Designing a minibinder against a Cytophagales nitrogen fixation protein

A phenylalanine on a strand, right beside an arginine, sets the character of this site on a nitrogen fixation protein from Cytophagales: oily surface with charge close by.

The target: MEKQKYVCPSATNSEGASLFGIVGNDGIVKFLPHLVPLDAELIRAGNNRGNPEARFRYTNTCAENGCRQWTGEKCGVVDKVLNFESQVQEAKAQNCPIMNDCRWYAQDGKRACKVCPLVIADMI

The starting binder, 68 residues long: SAYLARLLKELILRPIEVFAEMDDAFEILEEDFDPKVRKKAYRFIRRSDRLIDRLYDEIMEVMRRLNN

Predicted starting complex, target first:
């Protein structure tokens, strides 16, 4: 069985990434219907304020062991978010353009999707 | 279509600029206590929020057309 490569739904504004969401003023990510591959102009424009991941949602290959959030066997982000005891309601369901390849969905199914739009890079 | 792809990129660049201006307005609220200055910053933030919502809708429409 071939090893499936997964993508991170909360990647950085960098080469190889694609934009797939915009953070609304309420702090909740609104997904786009498909990916917008980043080019140098979009990367530079996003970096203009020094924290583009707080305003936009990106996807790129899951780095697994290369990622600070990797626990040795899985990505730990969804568990961290669910453990915050947040007063924030679960996010409204949205069509996700990366669900079939998503690391968080592969690990936790729709439990991950209910909190994914609430994840802001500064909190993880 | 080359036109739609170019339009999409321009539409995506607009929220980036709006967010930068909103961050400037939030900085004002952190540092300036003059009620007139603060009122202008809040009004700008509210206008910008509505603009972001409209830009999102326009982006969605262009992406739907490209996907067809």
């Amino acid at each position: 069985m071939e090893k499936q490569k997964y993508v991170c739904p909360s990647a950085t504004n960098s080469e190889g990434a694609s934009l797939f969401g915009i953070v609304g003023n309420d702090g909740i990510v609104k997904f786009l219907p498909h990916l917008v591959p980043l080019d140098a102009e979009l990367i530079r424009a996003g970096n203009n304020r020094g924290n583009p991941e707080a305003r936009f949602r990106y996807t790129n290959t899951c780095a697994e062991n290369g990622c600070r959030q990797w626990t040795g066997e899985k990505c730990g982000v969804v568990d961290k978010v669910l453990n915050f005891e947040s007063q924030v309601q679960e996010a409204k369901a949205q069509n996700c353009p990366i669900m079939n390849d998503c690391r968080w969905y592969a690990q936790d199914g729709k439990r991950a999707c209910k909190v994914c739009p609430l994840v802001i890079a500064d909190m993880i | 279509s080359a036109y739609l792809a170019r339009l999409l990129k321009e539409l995506i660049l607009r929220p980036i600029e709006v967010f930068a201006e909103m961050d400037d307005a939030f900085e004002i609220l952190e540092e300036d206590f003059d009620p007139k200055v603060r009122k202008k910053a809040y009004r700008f933030i509210r206008r910008s929020d509505r603009l972001i919502d409209r830009l999102y809708d326009e982006i969605m429409e262009v992406m739907r057309r490209l996907n067809n």

That phenylalanine is the target's F56. The binder's first helix covers it with P15, I16 and F19, while the second runs along target residues K30 to H34. All structures and binding effects here are a computer model's best guesses, not measurements.

Each design makes one change to the baseline, the best binder so far, which at first is the starting sequence.

1. Problem: Binder E21, in the first helix, has no lasting contact with the target. Is E21D affinity-enhancing, affinity-reducing or affinity-neutral? Solution: Affinity-neutral, by prediction. The shorter acid forms a salt bridge with target R49, perhaps adding little because binder D24 already pairs with that arginine. The baseline keeps E21.

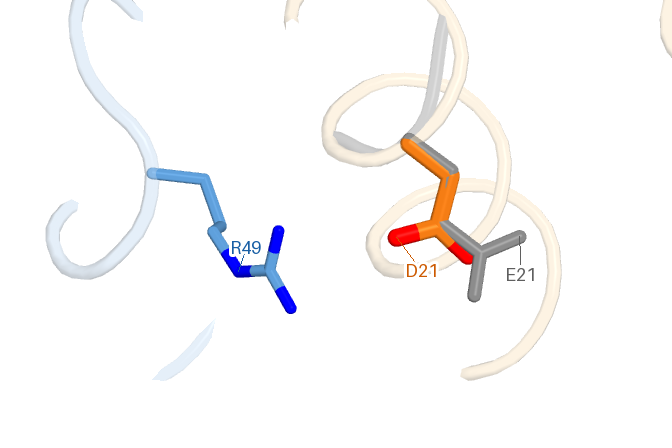
E21D beside target R49, with the old side chain gray, the new one orange and the target blue. Dashes in these pictures mark polar contacts in a single prediction; the text counts only contacts that most of the models share.

2. Problem: Binder D23, in the first helix, forms a salt bridge with target R55. Is binding increased, decreased or unchanged by D23K? Solution: Decreased, the model predicts, and it cannot place the binder reliably. Lysine replaces an attraction with like charges, which probably repel. D23 stays.

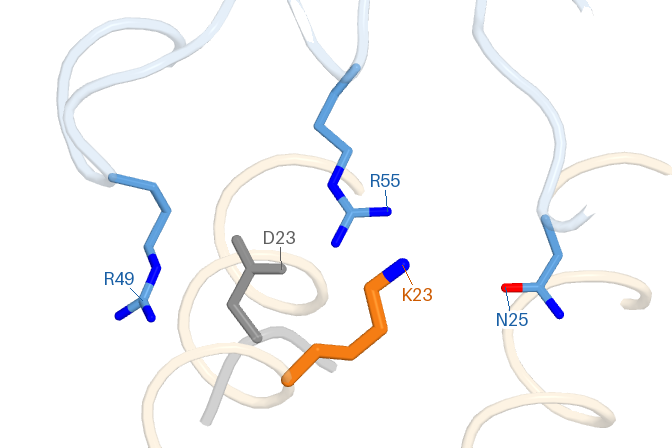
D23K overlaid on the earlier pose, with target N25, R49 and R55.

3. Problem: Binder M63, in the second helix, touches target L32, P33, H34 and V36, with a backbone hydrogen bond to H34. Would M63Y bind any differently? Solution: No, predicted binding is essentially the same. Tyrosine keeps only P33. Elsewhere, binder S1 and L4 gain target H34 and binder L8 gains V36, while binder P15 and D24 lose F56 and R49. These shifts may cancel, and M63 stays.

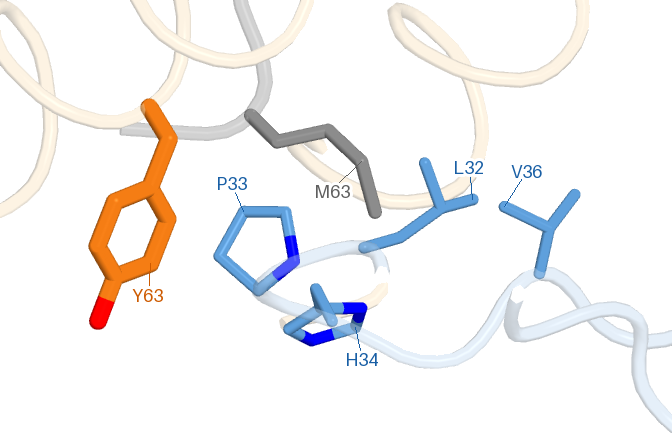
M63Y with target L32, P33, H34 and V36.

4. Problem: Binder A20, in the first helix, rests against target R49. Does A20E improve binding? Solution: No, predicted binding is worse, with no dependable bound arrangement. An acid near arginine sounds attractive, but this spot may only have room for something small.

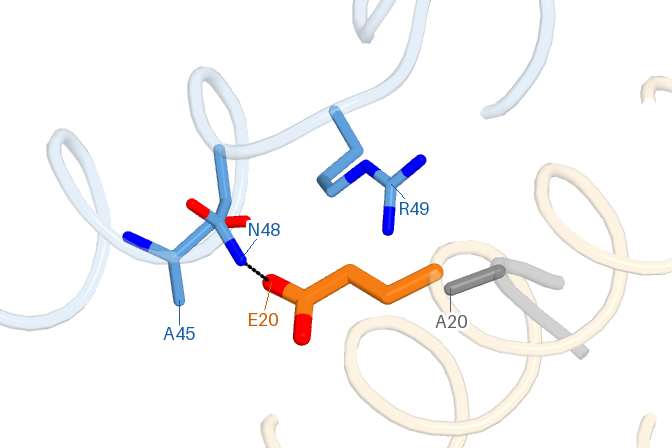
A20E with target A45, N48 and R49.

5. Problem: Binder Y56, in the second helix, lies against target K30 and L32 and hydrogen-bonds to the backbone of F31. Does Y56P enhance affinity, reduce it or neither? Solution: It reduces predicted affinity, and the docking becomes uncertain. Proline removes both ring and hydroxyl, and probably distorts the helix too.

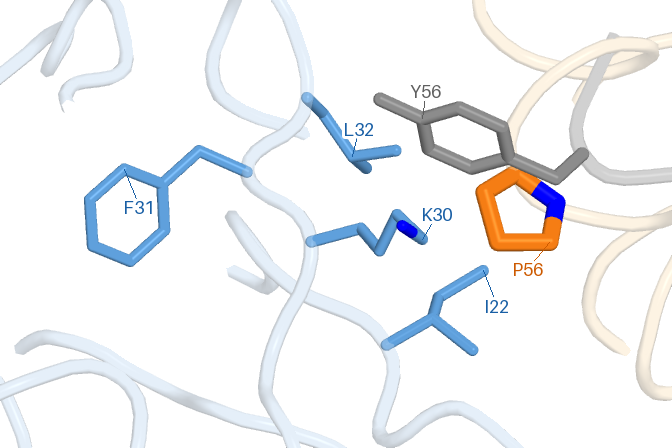
Y56P with target I22, K30, F31 and L32.

6. Problem: Y56D puts a short acid where the binder's ring meets target K30 and L32. Is binding increased, decreased or unchanged? Solution: Decreased in the model, with no clear placement. Any attraction to the lysine apparently cannot replace tyrosine's packing and reach.

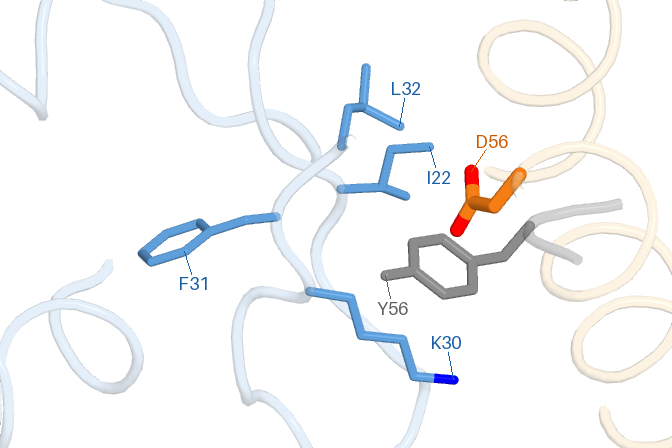
Y56D with target I22, K30, F31 and L32.

7. Problem: D23E lengthens the binder acid that pairs with target R55. Would it bind any differently from the baseline? Solution: Yes, it is expected to bind more weakly, and no trustworthy complex emerges. Since the charge is the same, side chain length seems to matter here.

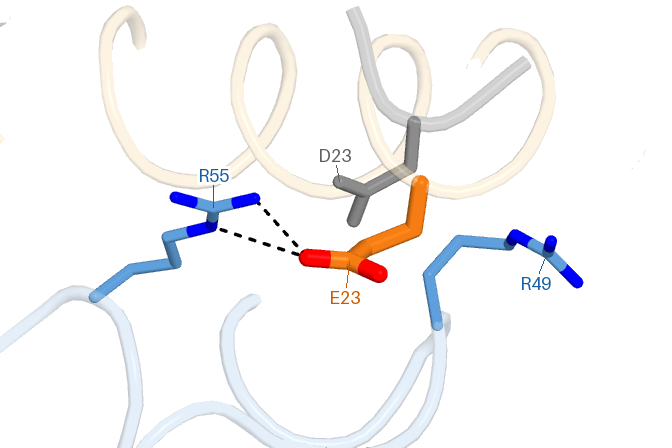
D23E with target R49 and R55.

8. Problem: Binder I12, in the first helix, nestles against target L19 and V36. Does I12Y improve binding? Solution: No, computed binding is worse, and the binder's position is unresolved. A long ring with a polar tip probably fits poorly in this aliphatic patch.

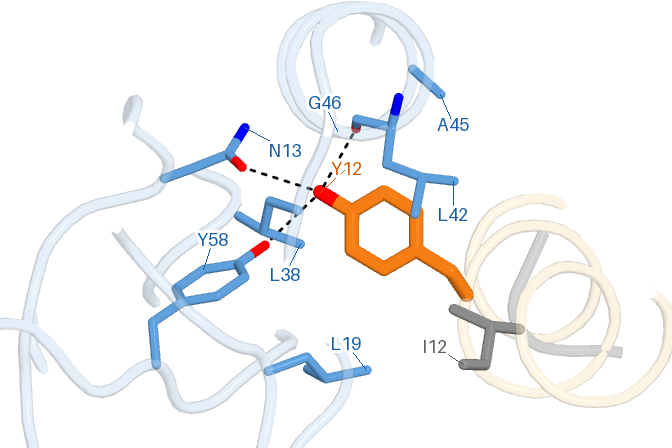
I12Y with nearby target residues including L19, L38 and L42.

9. Problem: Binder D24, in the first helix, forms a salt bridge with target R49. Is D24P affinity-enhancing, affinity-reducing or affinity-neutral? Solution: Affinity-reducing, as modelled, with no reliable docking. Proline gives up aspartate's pairing and lacks the backbone hydrogen a helix uses, and either could be responsible.

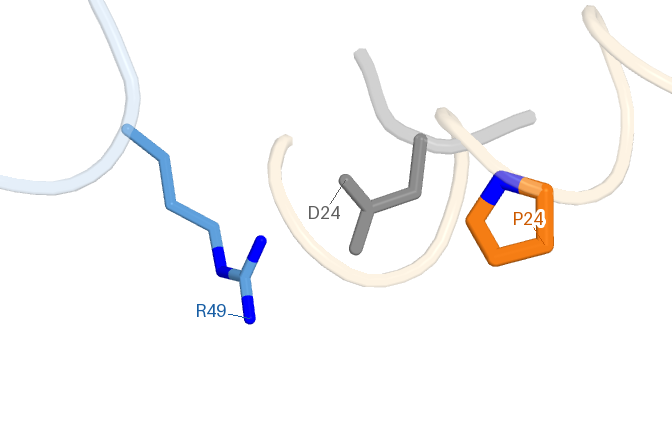
D24P with target R49.

10. Problem: Y56Q swaps in an amide where the binder's tyrosine meets target K30, F31 and L32. Does binding rise, fall or hold? Solution: It is predicted to fall, and the interface is uncertain. Glutamine can hydrogen-bond, but like proline and aspartate it has no aromatic ring, which suggests the ring matters.

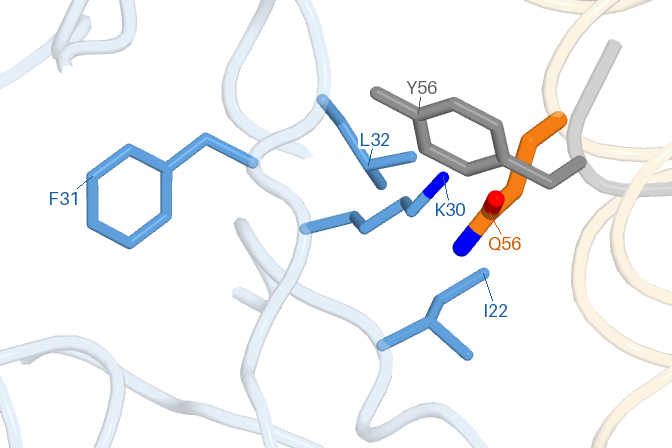
Y56Q with target I22, K30, F31 and L32.

11. Problem: D23T places a small neutral side chain on the binder opposite target R55. Would it bind any differently? Solution: Yes, more weakly by prediction, without a convincing bound structure. Taken with lysine and glutamate, this suggests the position needs both aspartate's charge and its length.

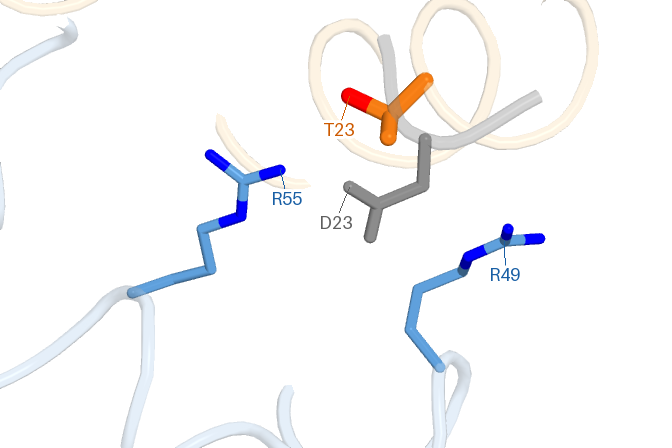
D23T overlaid on the earlier pose, with target R49 and R55.

12. Problem: Binder K9, in the first helix, forms salt bridges with target D39 and E41 and leans on E41 and L42. Does K9E improve binding? Solution: No, modelled binding is worse, and no placement is secure. The new acid is probably repelled by the target's own.

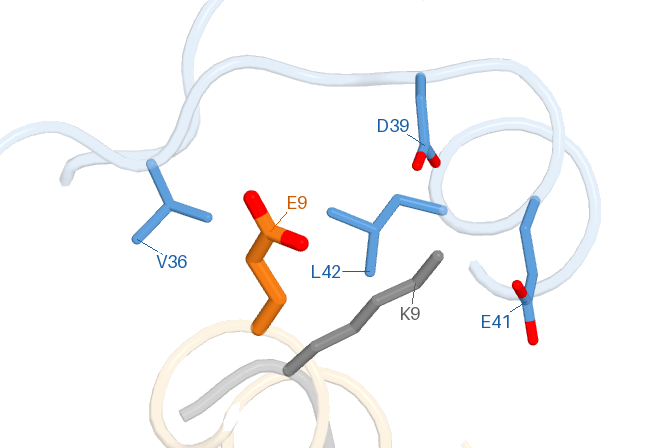
K9E with target V36, D39, E41 and L42.

13. Problem: Binder N67, near the end of the second helix, touches target H34 in a loop. Is N67H affinity-enhancing, affinity-reducing or affinity-neutral? Solution: Strongly affinity-enhancing, the model predicts. H67 still touches H34, while binder M63 loses its backbone hydrogen bond there. One histidine ring may sit well against another, though the contacts alone do not explain so large a gain. N67H joins the baseline.

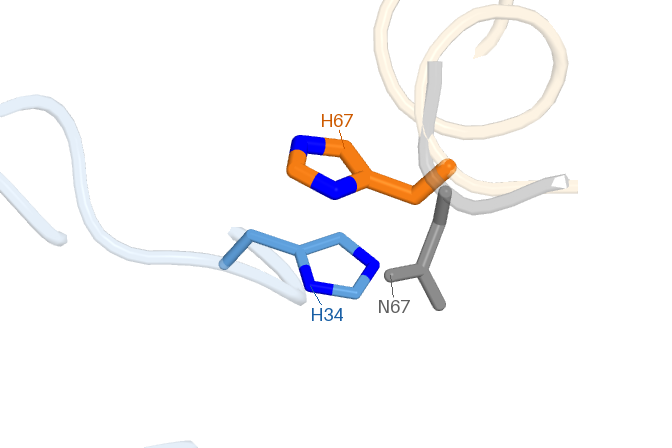
N67H with target H34.

14. Problem: In this baseline, binder M63 contacts target L32, P33 and H34. Is binding increased, decreased or unchanged by M63Q? Solution: Decreased, by prediction. Glutamine keeps P33 and H34 and hydrogen-bonds to the H34 backbone, but loses L32. Binder I59 gains that leucine as M60 loses it, and binder D53 drops a hydrogen bond to target N25. The new polar bond seems a poor trade for oily packing, so M63 stays.

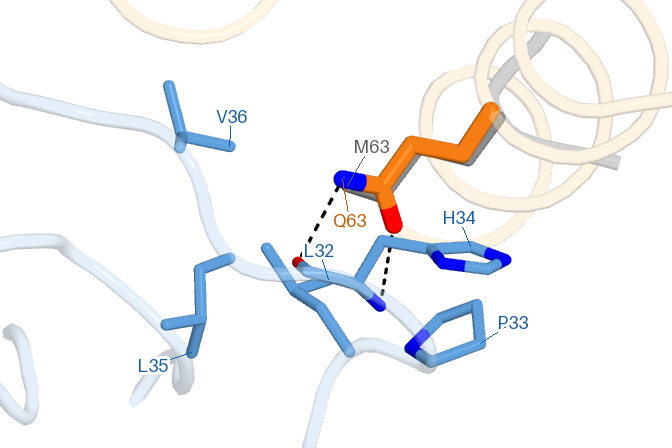
M63Q with the target loop from L32 to V36.

15. Problem: Binder I52, in the second helix, only grazes target I22 and V23. Would I52V bind any differently? Solution: Yes, far more weakly in the model. Valine makes no consistent target contact. So faint a loss hardly explains the drop, though isoleucine might also support the binder's own fold.

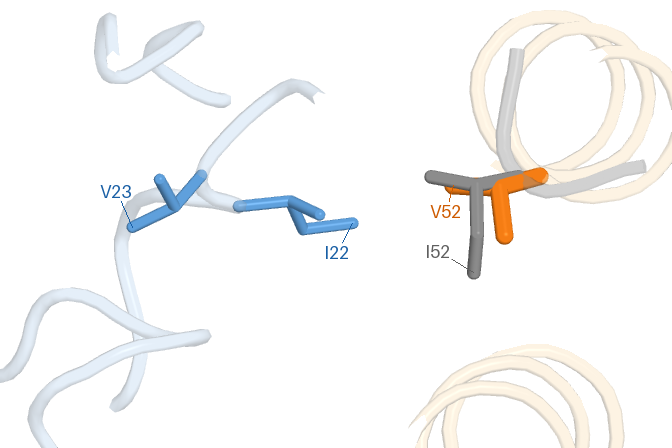
I52V with target I22 and V23.

16. Problem: D24E extends the binder acid paired with target R49. Does it improve binding? Solution: No, predicted binding is much worse. Glutamate keeps the salt bridge and even adds packing against R49, so the contacts offer no explanation. An intact bridge is no guarantee of a harmless change.

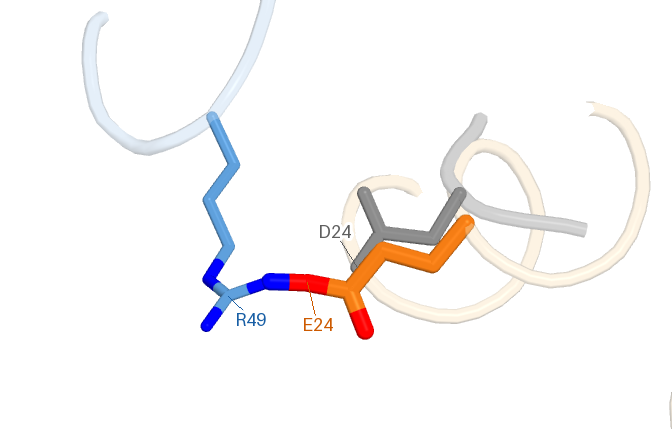
D24E with target R49.

17. Problem: With H67 in place, binder I12 sits against target L19 and L42. Does I12Y now enhance affinity, reduce it or neither? Solution: It sharply reduces computed affinity, again leaving the docking in doubt. The same direction in both backgrounds points to a local problem of fit.

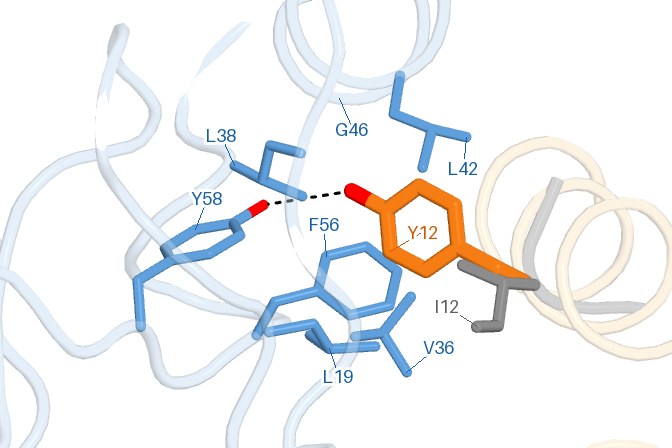
I12Y with nearby target residues including L19, V36, L42 and F56.

18. Problem: K9L puts an oily side chain where the binder's lysine meets target D39, E41 and L42. Is binding increased, decreased or unchanged? Solution: Greatly decreased, by prediction, with no credible placement. Leucine could pack but, like glutamate, cannot form salt bridges with the acids, so positive charge looks important.

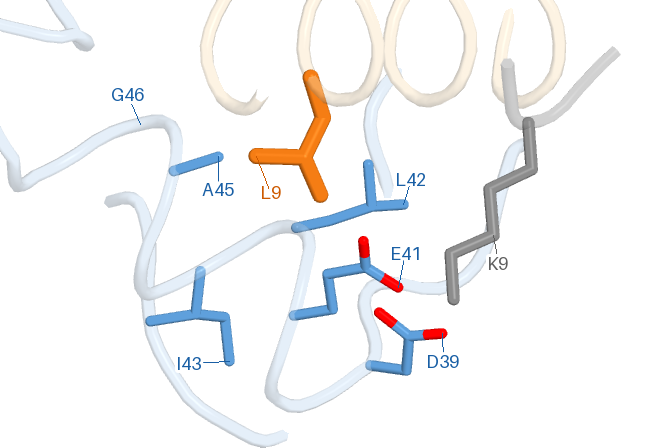
K9L overlaid on the earlier pose, with target residues including D39, E41 and L42.

19. Problem: Binder P15, within the first helix, touches target F56. Would P15T bind any differently from the baseline? Solution: Yes, it is predicted to bind more strongly. Threonine keeps the F56 contact, and binder I59 now reaches target L32. Removing proline may let the helix settle more comfortably. P15T is carried forward.

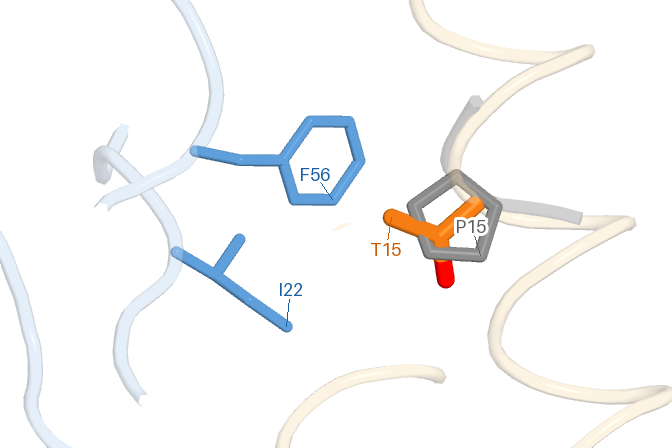
P15T with target I22 and F56.

The best design overall combines N67H and P15T. It is predicted to bind far better than the start, with a confidently modelled interface.

Its sequence: SAYLARLLKELILRTIEVFAEMDDAFEILEEDFDPKVRKKAYRFIRRSDRLIDRLYDEIMEVMRRLHN

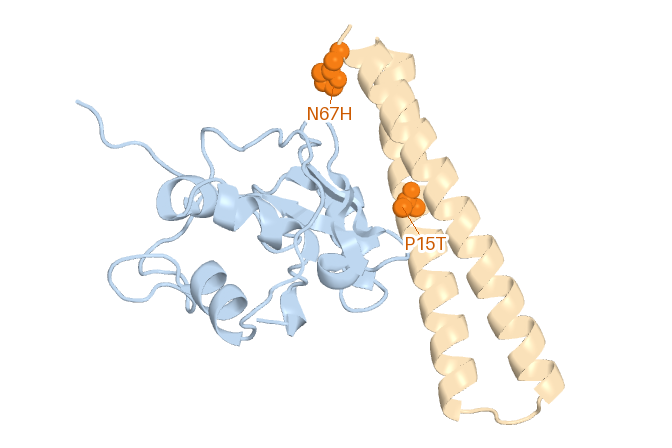
The final complex, with the target pale blue, the binder pale orange and the changed side chains T15 and H67 as orange spheres.

What does this target want? On the binder's first helix, the predictions favor an oily face with matched charges at either end. I12, L13, I16 and F19 cover the patch around target L19, L42 and F56, though of these only I12 is tested. Alongside them, threonine is preferred to proline at 15 and alanine to glutamate at 20. Lysine at 9 suits target D39 and E41, and short aspartates at 23 and 24 suit target R55 and R49.

On the second helix, the predictions favor isoleucine at 52, tyrosine at 56 against target K30 to L32, a large hydrophobic side chain at 63, and histidine at 67 against target H34. They argue against removing or reversing the paired charges, enlarging 12 or 20, and adding proline to the helices. Even conservative changes deserve caution: a single carbon more at 23 or 24, or one fewer at 52, weakens predicted binding.